Q: The target is a crustacean hexosyltransferase, with this sequence: MEVRVLCWVMTQPKNHESKARHIKATWGRRCNILLFMSSVNDSSLPAIALPVGEGREHLWEKTREAFRYIYQRHFQDADWFFKADDDT

The starting binder is a nanobody, numbered sequentially along its chain: QVQLVESGGGSVQPGGSLRLSCVVSGYTDSVYLTGWFRQVPGKGLEWVSGIETYDGDTYYADSVKGRFTISQDNAKNTVYLQMNSLKPEDTAMYYCAALAEVEGHHVLKRYWGKGTQVTVSS

Modelled complex:
């Protein structure tokens, strides 16, 4: 029985090319599915635009919207779901 | 760990109503989201509805909006799906499904119930 892991990484547009790309090239390779949660889409990561502004005051809303997205779209795709931030 | 037990399925005529229940047991404080998926034989699972444990926010698939209502009674650790105006296309096996935290807020595991059958036919 295979254990499938979805990793989602909280990130923001200014970090896509630096921190997010680094994660994708390193430990993100160990995830069966790797998603970056952002305010701007970027299909190359991939980054998912959540309907929430960036900044510390929106962090809880952003986390909630990420859970909603994963539950609706990816619940069937993995057995374990790992949340990470883009700051290693 | 978390266990989910569904009940309330059955047969009704089109236009009828049913209320499904999902009793959540075990480490219930770790549950972030509970909801319902359904599967028509020979088709994949379809997400139906979800409710956030702490905020009570509810979500619905477009195909059930206005007909189904999800709710929770946290004192009983139970999530309900009230299904009104049922149609033959609502016929499916309905599964309770939850996301719950295992190790702090960084690792979540999915849990499934065993399902309860809903049949809508003349």
């Amino acid at each position: 029985m295979e254990v499938r892991v979805l990793c989602w990484v909280m990130t923001q547009p200014k970090n896509h090319e630096s921190k997010a790309r680094h994660i994708k090239a390193t430990w993100g390779r160990r995830c069966n599915i790797l998603l970056f949660m952002s305010s701007v889409n970027d299909s190359s990561l991939p980054a998912i635009a959540l309907p929430v502004g960036e900044g510390r005051e929106h962090l809880w809303e952003k986390t909630r919207e990420a859970f909603r997205y994963i539950y609706q779209r990816h619940f069937q795709d993995a057995d374990w779901f790992f949340k990470a931030d883009d700051d290693t | 760990q978390v266990q989910l037990v569904e009940s309330g399925g059955g047969s009704v005529q089109p236009g009828g109503s049913l209320r499904l229940s999902c009793v959540v047991s075990g480490y219930t404080d770790s549950v972030y989201l509970t909801g319902w998926f359904r599967q028509v034989p020979g088709k994949g699972l379809e997400w139906v509805s979800g409710i956030e444990t702490y905020d009570g926010d509810t979500y619905y698939a477009d195909s059930v909006k206005g007909r189904f209502t999800i709710s929770q009674d946290n004192a009983k650790n139970t999530v309900y799906l009230q299904m009104n105006s049922l149609k033959p296309e609502d016929t499916a096996m309905y599964y309770c499904a939850a996301l719950a935290e295992v190790e702090g807020h960084h690792v979540l595991k999915r849990y499934w119930g065993k399902g309860t059958q809903v049949t809508v036919s003349s």

A: Every structure and binding effect here is computed, not measured.

Q: What happens to predicted affinity when A97S+V107R+L108I is introduced into the binder?

A: It falls sharply, and the starting design stays the reference. All three positions are in CDR3. The binder's A97 hydrogen-bonds through its backbone to target Y71, V107 rests against target W80 and F82, and L108 meets target W8 and F67 while pairing its backbone with F81. The variant has no reliable pose. Added polarity or altered shape could disturb this aromatic surface, but no single substitution can be blamed.

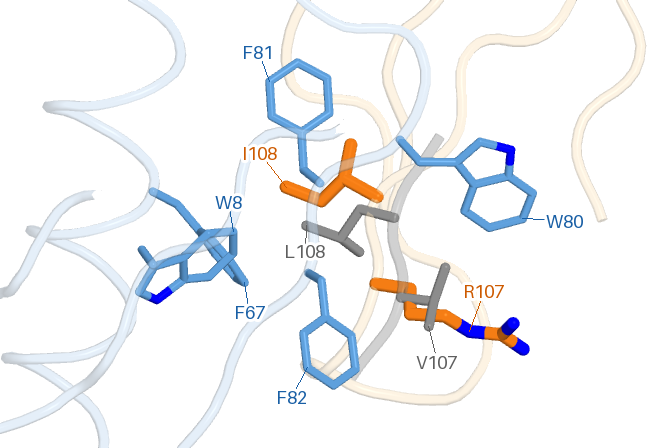
Binder substitutions L108I and V107R near target W8, F67, W80, F81 and F82, with old side chains gray, new ones orange and target residues blue. The close-ups each come from a single predicted structure, whose polar contacts are dashed; only those that persist from model to model count as bonds in the text.

Q: Verdict on R110I?

A: Strongly detrimental in the prediction. In the reference, the binder's R110 in CDR3 forms a salt bridge with target D79, hydrogen-bonds to the backbone of the target loop at F75, Q76 and A78, and lies against F75 and F81. With isoleucine, the binder cannot be placed with confidence. A short, branched side chain probably gives up the polar bonds without filling the space well enough to compensate.

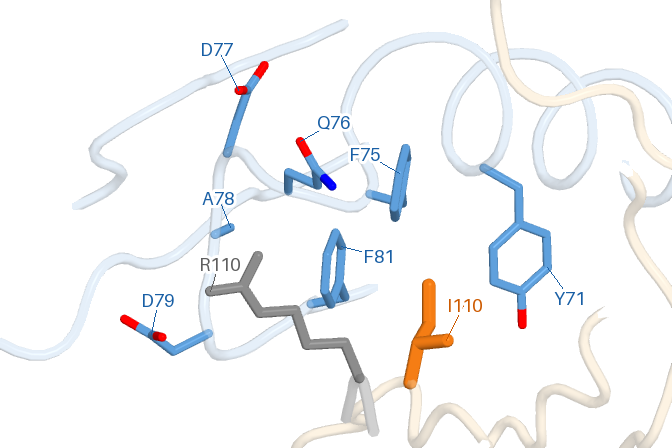
Binder R110I beside target F75, Q76, A78, D79 and F81.

Q: What's the predicted binding outcome of R110F?

A: An improvement, and this becomes the reference. Phenylalanine also gives up the salt bridge and loop hydrogen bonds, but it settles among target Y71, F75 and F81. Nearby, the binder's L45 trades its hydrogen bond to target Q76 for contact with F75, which binder A97 and L99 no longer touch. Since isoleucine fares so differently, the gain likely comes from a large, flat ring fitting an aromatic cluster, beyond simple hydrophobicity.

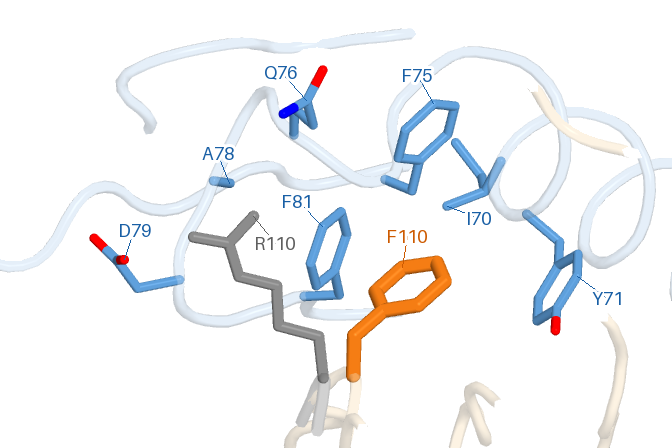
Binder R110F with target Y71, F75, D79 and F81.

Q: Assess whether L108E damages predicted binding to the target.

A: It does; binding suffers badly. The binder's L108 lies against target W8, F67 and F81, with its backbone bonded to the target strand at F81. The glutamate variant finds no dependable pose. Burying a negative charge among aromatic rings is the likely cost, so leucine stays.

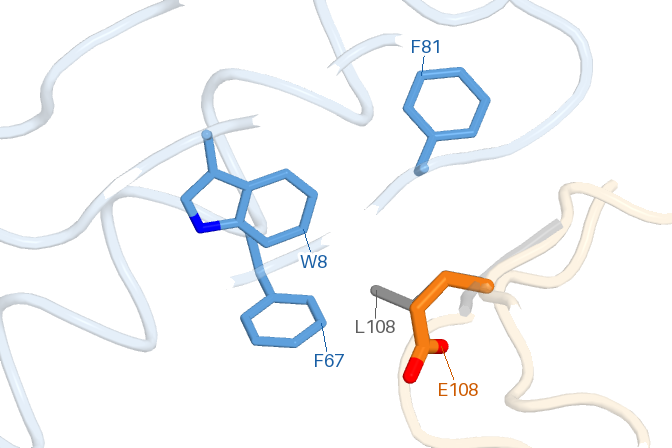
Binder L108E, laid onto the earlier design's pose, with target W8, F67 and F81.

Q: What does Y32L+Y54D+F110V do to predicted affinity?

A: Affinity drops steeply, and the reference stands. The binder's Y32 in CDR1 touches target F67, Y54 in CDR2 has no steady partner, and F110 occupies the target's aromatic cluster. No trustworthy complex emerges for the variant. Valine is a plausible culprit, given the result with the similarly branched isoleucine at 110, but this round does not isolate it.

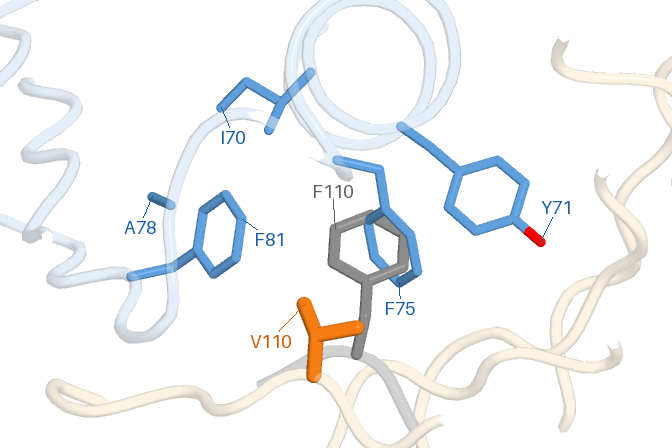
Binder F110V among target I70, Y71, F75 and F81.

Q: Verdict on L33M?

A: Beneficial by prediction, so methionine is carried forward. At this CDR1 position, both the old and new side chains sit against F67 and Y71 on the target helix. The unchanged partners do not explain the gain, though flexible methionine may fit the two rings more closely.

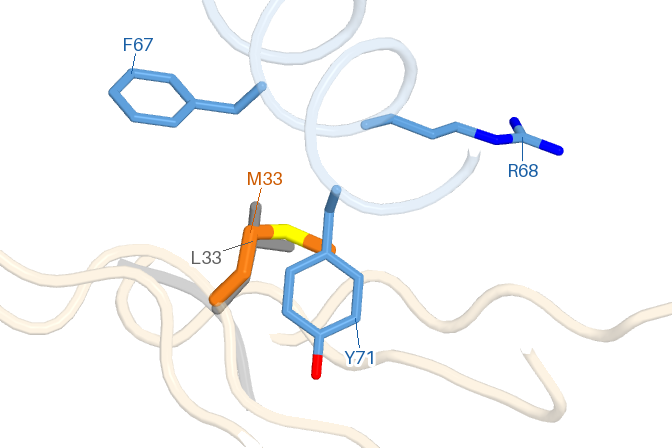
Binder L33M next to target F67, R68 and Y71.

Q: What's the computed binding outcome of M33L+K109P+F110V?

A: A large reduction, with no convincing pose, and none of it is kept. Binder position 33 returns to leucine, undoing the previous gain. The binder's K109 only grazes target D79 and F81, but proline would constrain the backbone next to the strand pairing at 108. Valine again removes the ring at 110. Each could contribute.

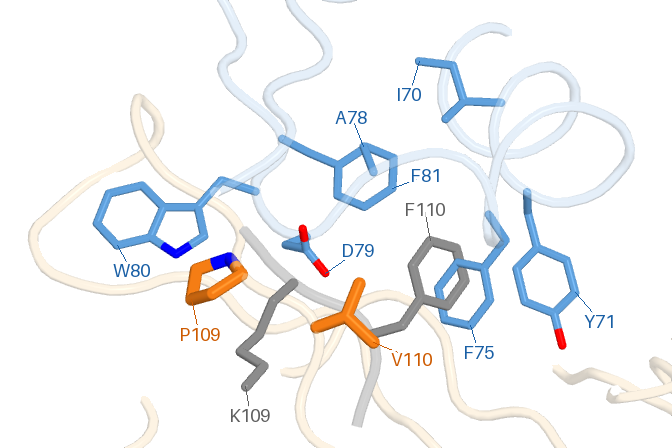
Binder F110V and K109P near target Y71, F75, D79, W80 and F81.

Q: Assess whether Y32I+M33I+L108F damages predicted binding.

A: It doesn't; binding improves, and all three enter the reference. The binder's I32 keeps the contact with target F67, and I33 keeps F67 and Y71. Binder F108 retains W8, F67 and the backbone bond to F81 on the target, while its other contact shifts from F81 to K83.

Further along CDR3, binder V102 picks up target W80, and H106 meets target F82 and pairs its backbone with K83, although binder L99 loses target F67. Better seating along the target strand may explain the gain, but the credit belongs to the set.

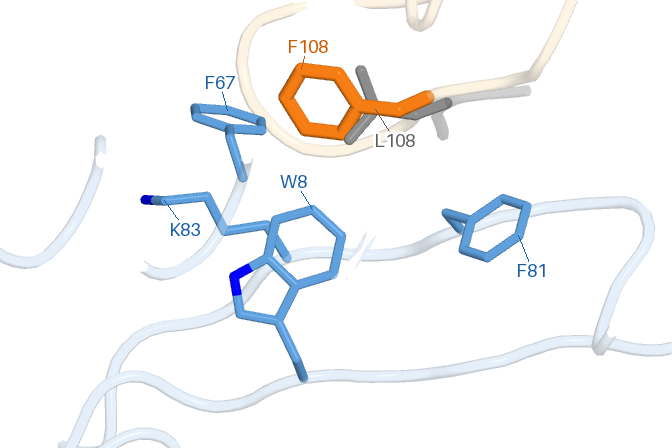
Binder L108F with target W8, F67, F81 and K83.

Q: What happens to predicted affinity when V102W is introduced?

A: It holds steady, so valine stays. Either side chain at this CDR3 position touches target W80. The much larger ring finds no additional partner, which suggests that there is room here but little to gain by filling it.

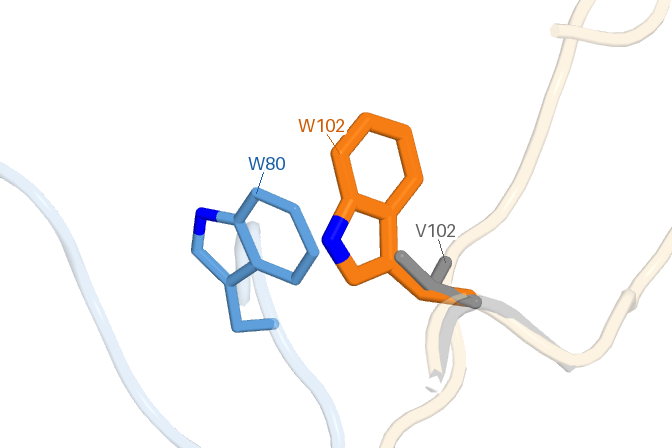
Binder V102W beside target W80.

Q: Verdict on L99F?

A: Neutral in the prediction, and the reference is unchanged. The binder's L99 in CDR3 touches target Y71, whereas phenylalanine also reaches W8, F67, I70 and F81. The contacts do not explain why this brings no benefit; touching more of the target does not guarantee a better design.

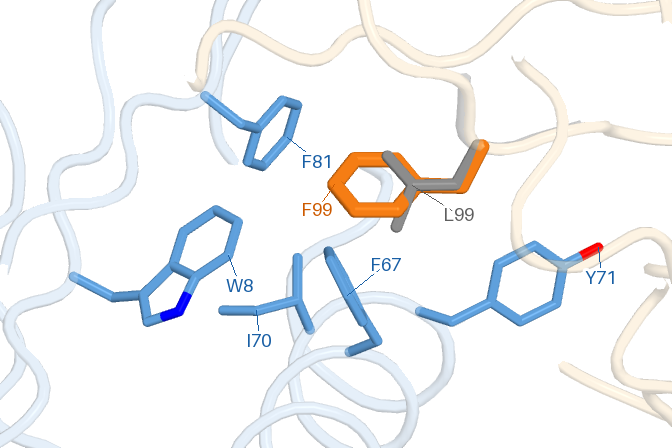
Binder L99F among target W8, F67, I70, Y71 and F81.

Q: What's the predicted binding outcome of Y54D?

A: No meaningful shift, so tyrosine remains. Neither residue makes a lasting contact with the target from this CDR2 position. That tolerance suggests the large loss with Y32L+Y54D+F110V comes from the other two substitutions, although the reference differs in that round.

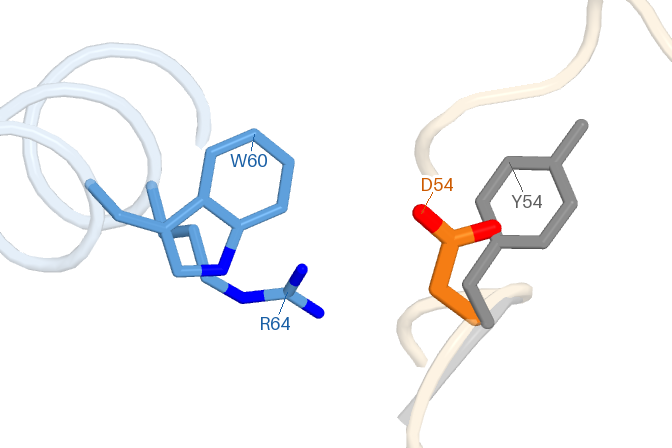
Binder Y54D near target W60 and R64.

Q: Assess whether I33T+D55N+F110Y damages modelled binding.

A: It does; binding suffers greatly, and the set is dropped. Threonine at binder 33 keeps target Y71 but loses F67. In CDR2, neutral N55 only brushes target R64, where D55 forms a salt bridge. Binder Y110 stays among target Y71, F75 and F81, and exchanges close packing with I70 for hydrogen bonds to the backbone of I70 and Y71. Those bonds apparently cannot offset the lost packing and charge pairing, though the individual costs are unknown.

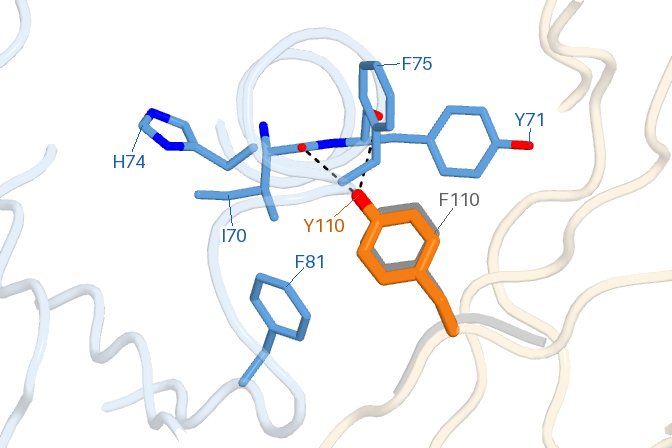
Binder F110Y with target I70, Y71, F75 and F81.

Q: What does D57Y+Y59T+F108S do to predicted affinity?

A: Affinity rises, making this the new reference. In CDR2, the binder's D57 gives up salt bridges to target R64 and R68, and Y57 lies against R68 instead. Binder 59, shortened to threonine, now only skims R68 and Q72. Binder E52 gains a salt bridge to target R64, and both E52 and I33 come against R68.

In CDR3, S108 loses the ring's contacts with target W8, F67 and K83, but keeps the backbone pairing with F81 and adds a hydrogen bond to that backbone. A large hydrophobic side chain is therefore dispensable at 108 in this setting, though which substitution drives the gain is unresolved.

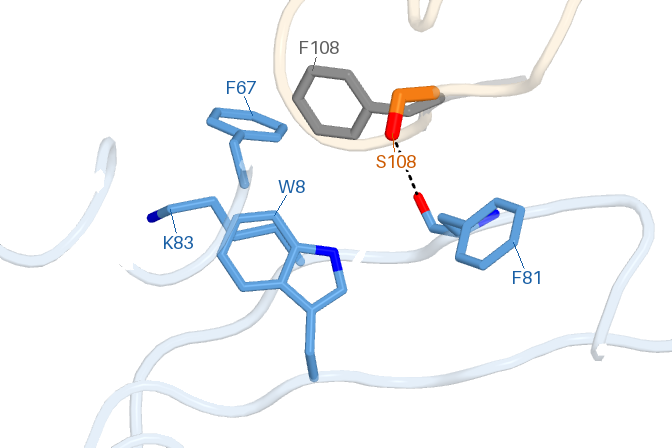
Binder F108S with target W8, F67, F81 and K83.

Q: Verdict on T34F+Y57E+K109I?

A: Predicted to be highly detrimental, so the reference holds. The binder's T34 in CDR1 has only a glancing contact with target Y71, as does K109 with target D79 and F81, while Y57 rests on target R68. The variant yields no reliable pose, and these contacts do not say why. A bulky ring at 34 might disturb the nanobody's own packing, but that is conjecture.

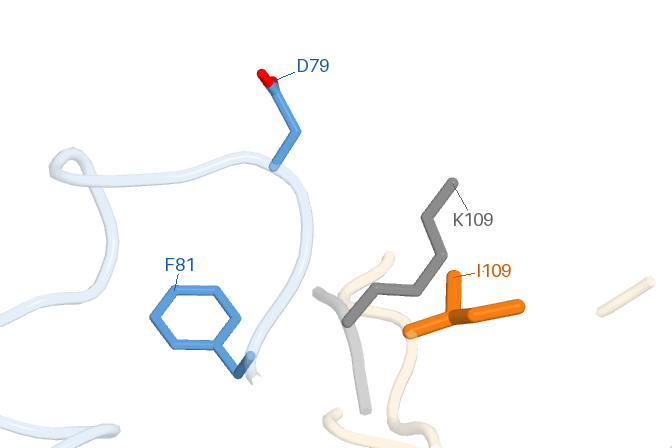
Binder K109I, laid onto the earlier design's pose, with target D79 and F81.

Q: What's the expected binding outcome of I33L+L99K+F110V?

A: A severe reduction, with no credible complex, and nothing is carried forward. The binder's I33, L99 and F110 all converge on target Y71, with I33 and L99 also covering F67. Leucine at 33 is compatible with earlier references, so suspicion falls mainly on a lysine charge in this hydrophobic patch and on the missing ring at 110.

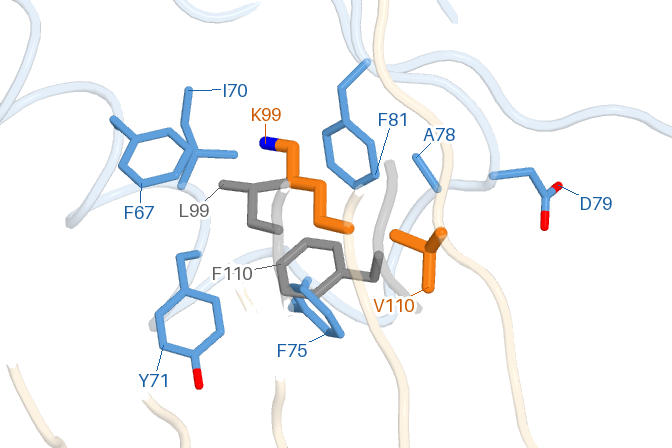
Binder F110V and L99K near target F67, I70, Y71, F75 and F81.

Q: Assess whether Y57R damages predicted binding.

A: It doesn't; binding is stable, and tyrosine stays. Arginine at binder 57 still lies along target R68 and adds a salt bridge to target E65. However, it puts two positive charges close together, and binder I33 and E52 lose their packing against R68. These effects may roughly cancel.

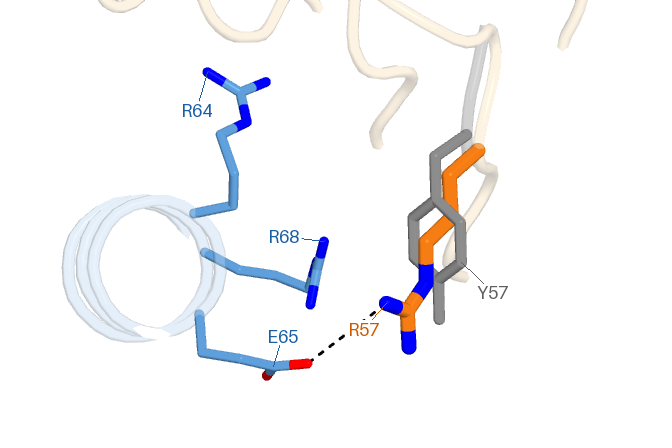
Binder Y57R with target R64, E65 and R68.

Q: What happens to predicted affinity with Y54T?

A: It stays about level, and the reference is retained. In this design, the binder's Y54 touches target W60, while threonine has no consistent partner. That contact seems to contribute little, in keeping with the tolerance for aspartate here.

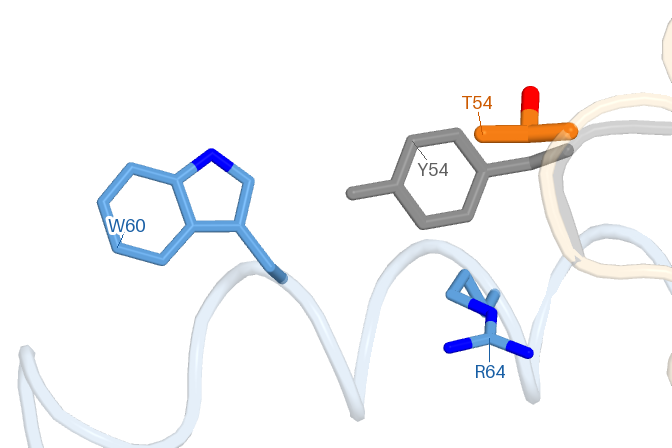
Binder Y54T near target W60 and R64.

Q: Verdict on Y57F?

A: Computed to be neutral, so tyrosine is kept. Both rings at binder 57 lie against target R68, which suggests that the hydroxyl adds little.

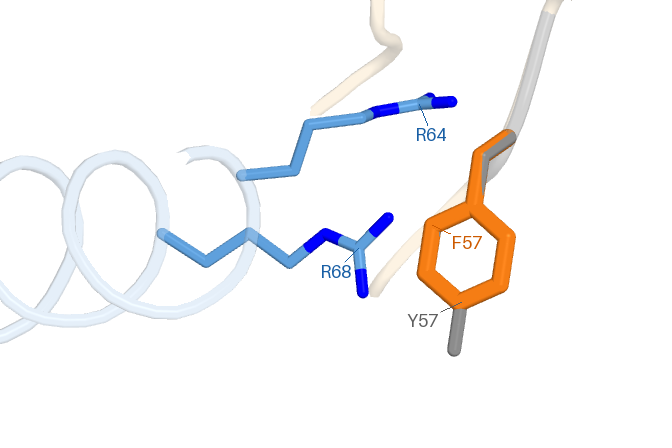
Binder Y57F beside target R64 and R68.

Q: Which design is best overall?

A: The reference set by D57Y+Y59T+F108S. It differs from the start by Y32I+L33I+D57Y+Y59T+L108S+R110F, has a confidently modelled interface and is predicted to bind far better. Its sequence is: QVQLVESGGGSVQPGGSLRLSCVVSGYTDSVIITGWFRQVPGKGLEWVSGIETYDGYTTYADSVKGRFTISQDNAKNTVYLQMNSLKPEDTAMYYCAALAEVEGHHVSKFYWGKGTQVTVSS

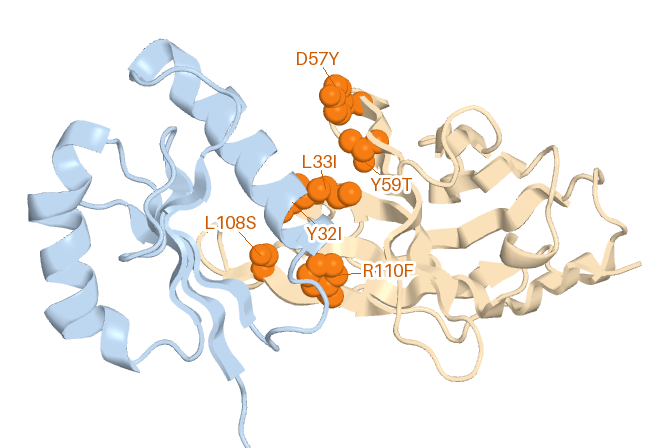
The whole final complex, with the target pale blue, the binder pale orange and side chains that differ from the start shown as orange spheres.

Q: What does this target want from a binder?

A: The predictions favor hydrophobic cover for the target's F67, Y71, F75 and F81. The clearest preference is phenylalanine at binder 110. Nonpolar residues at binder 32, 33 and 99 cover the helix, with methionine preferred to leucine at 33 and isoleucine present in the best design. Binder framework residues F37, L45, W47 and W112, and backbone bonds from G35 and A97 to target Y71, complete this patch, though their importance is not tested individually.

Along the target strand, the favored designs pair the backbones of binder 106 and 108 with target K83 and F81, and position 108 accommodates leucine, phenylalanine or serine. Around target R64 and R68, the best design keeps acidic binder E52 and D55, while 57 accepts tyrosine, phenylalanine or arginine. Binder 54 is permissive, and extra bulk at 99 or 102 brings no predicted gain.

The predictions argue most directly against isoleucine at binder 110 and glutamate at 108. Valine or tyrosine at 110, lysine at 99, proline at 109, threonine at 33 and asparagine at 55 appear only in unfavorable combinations, so they warrant caution without being individually ruled out.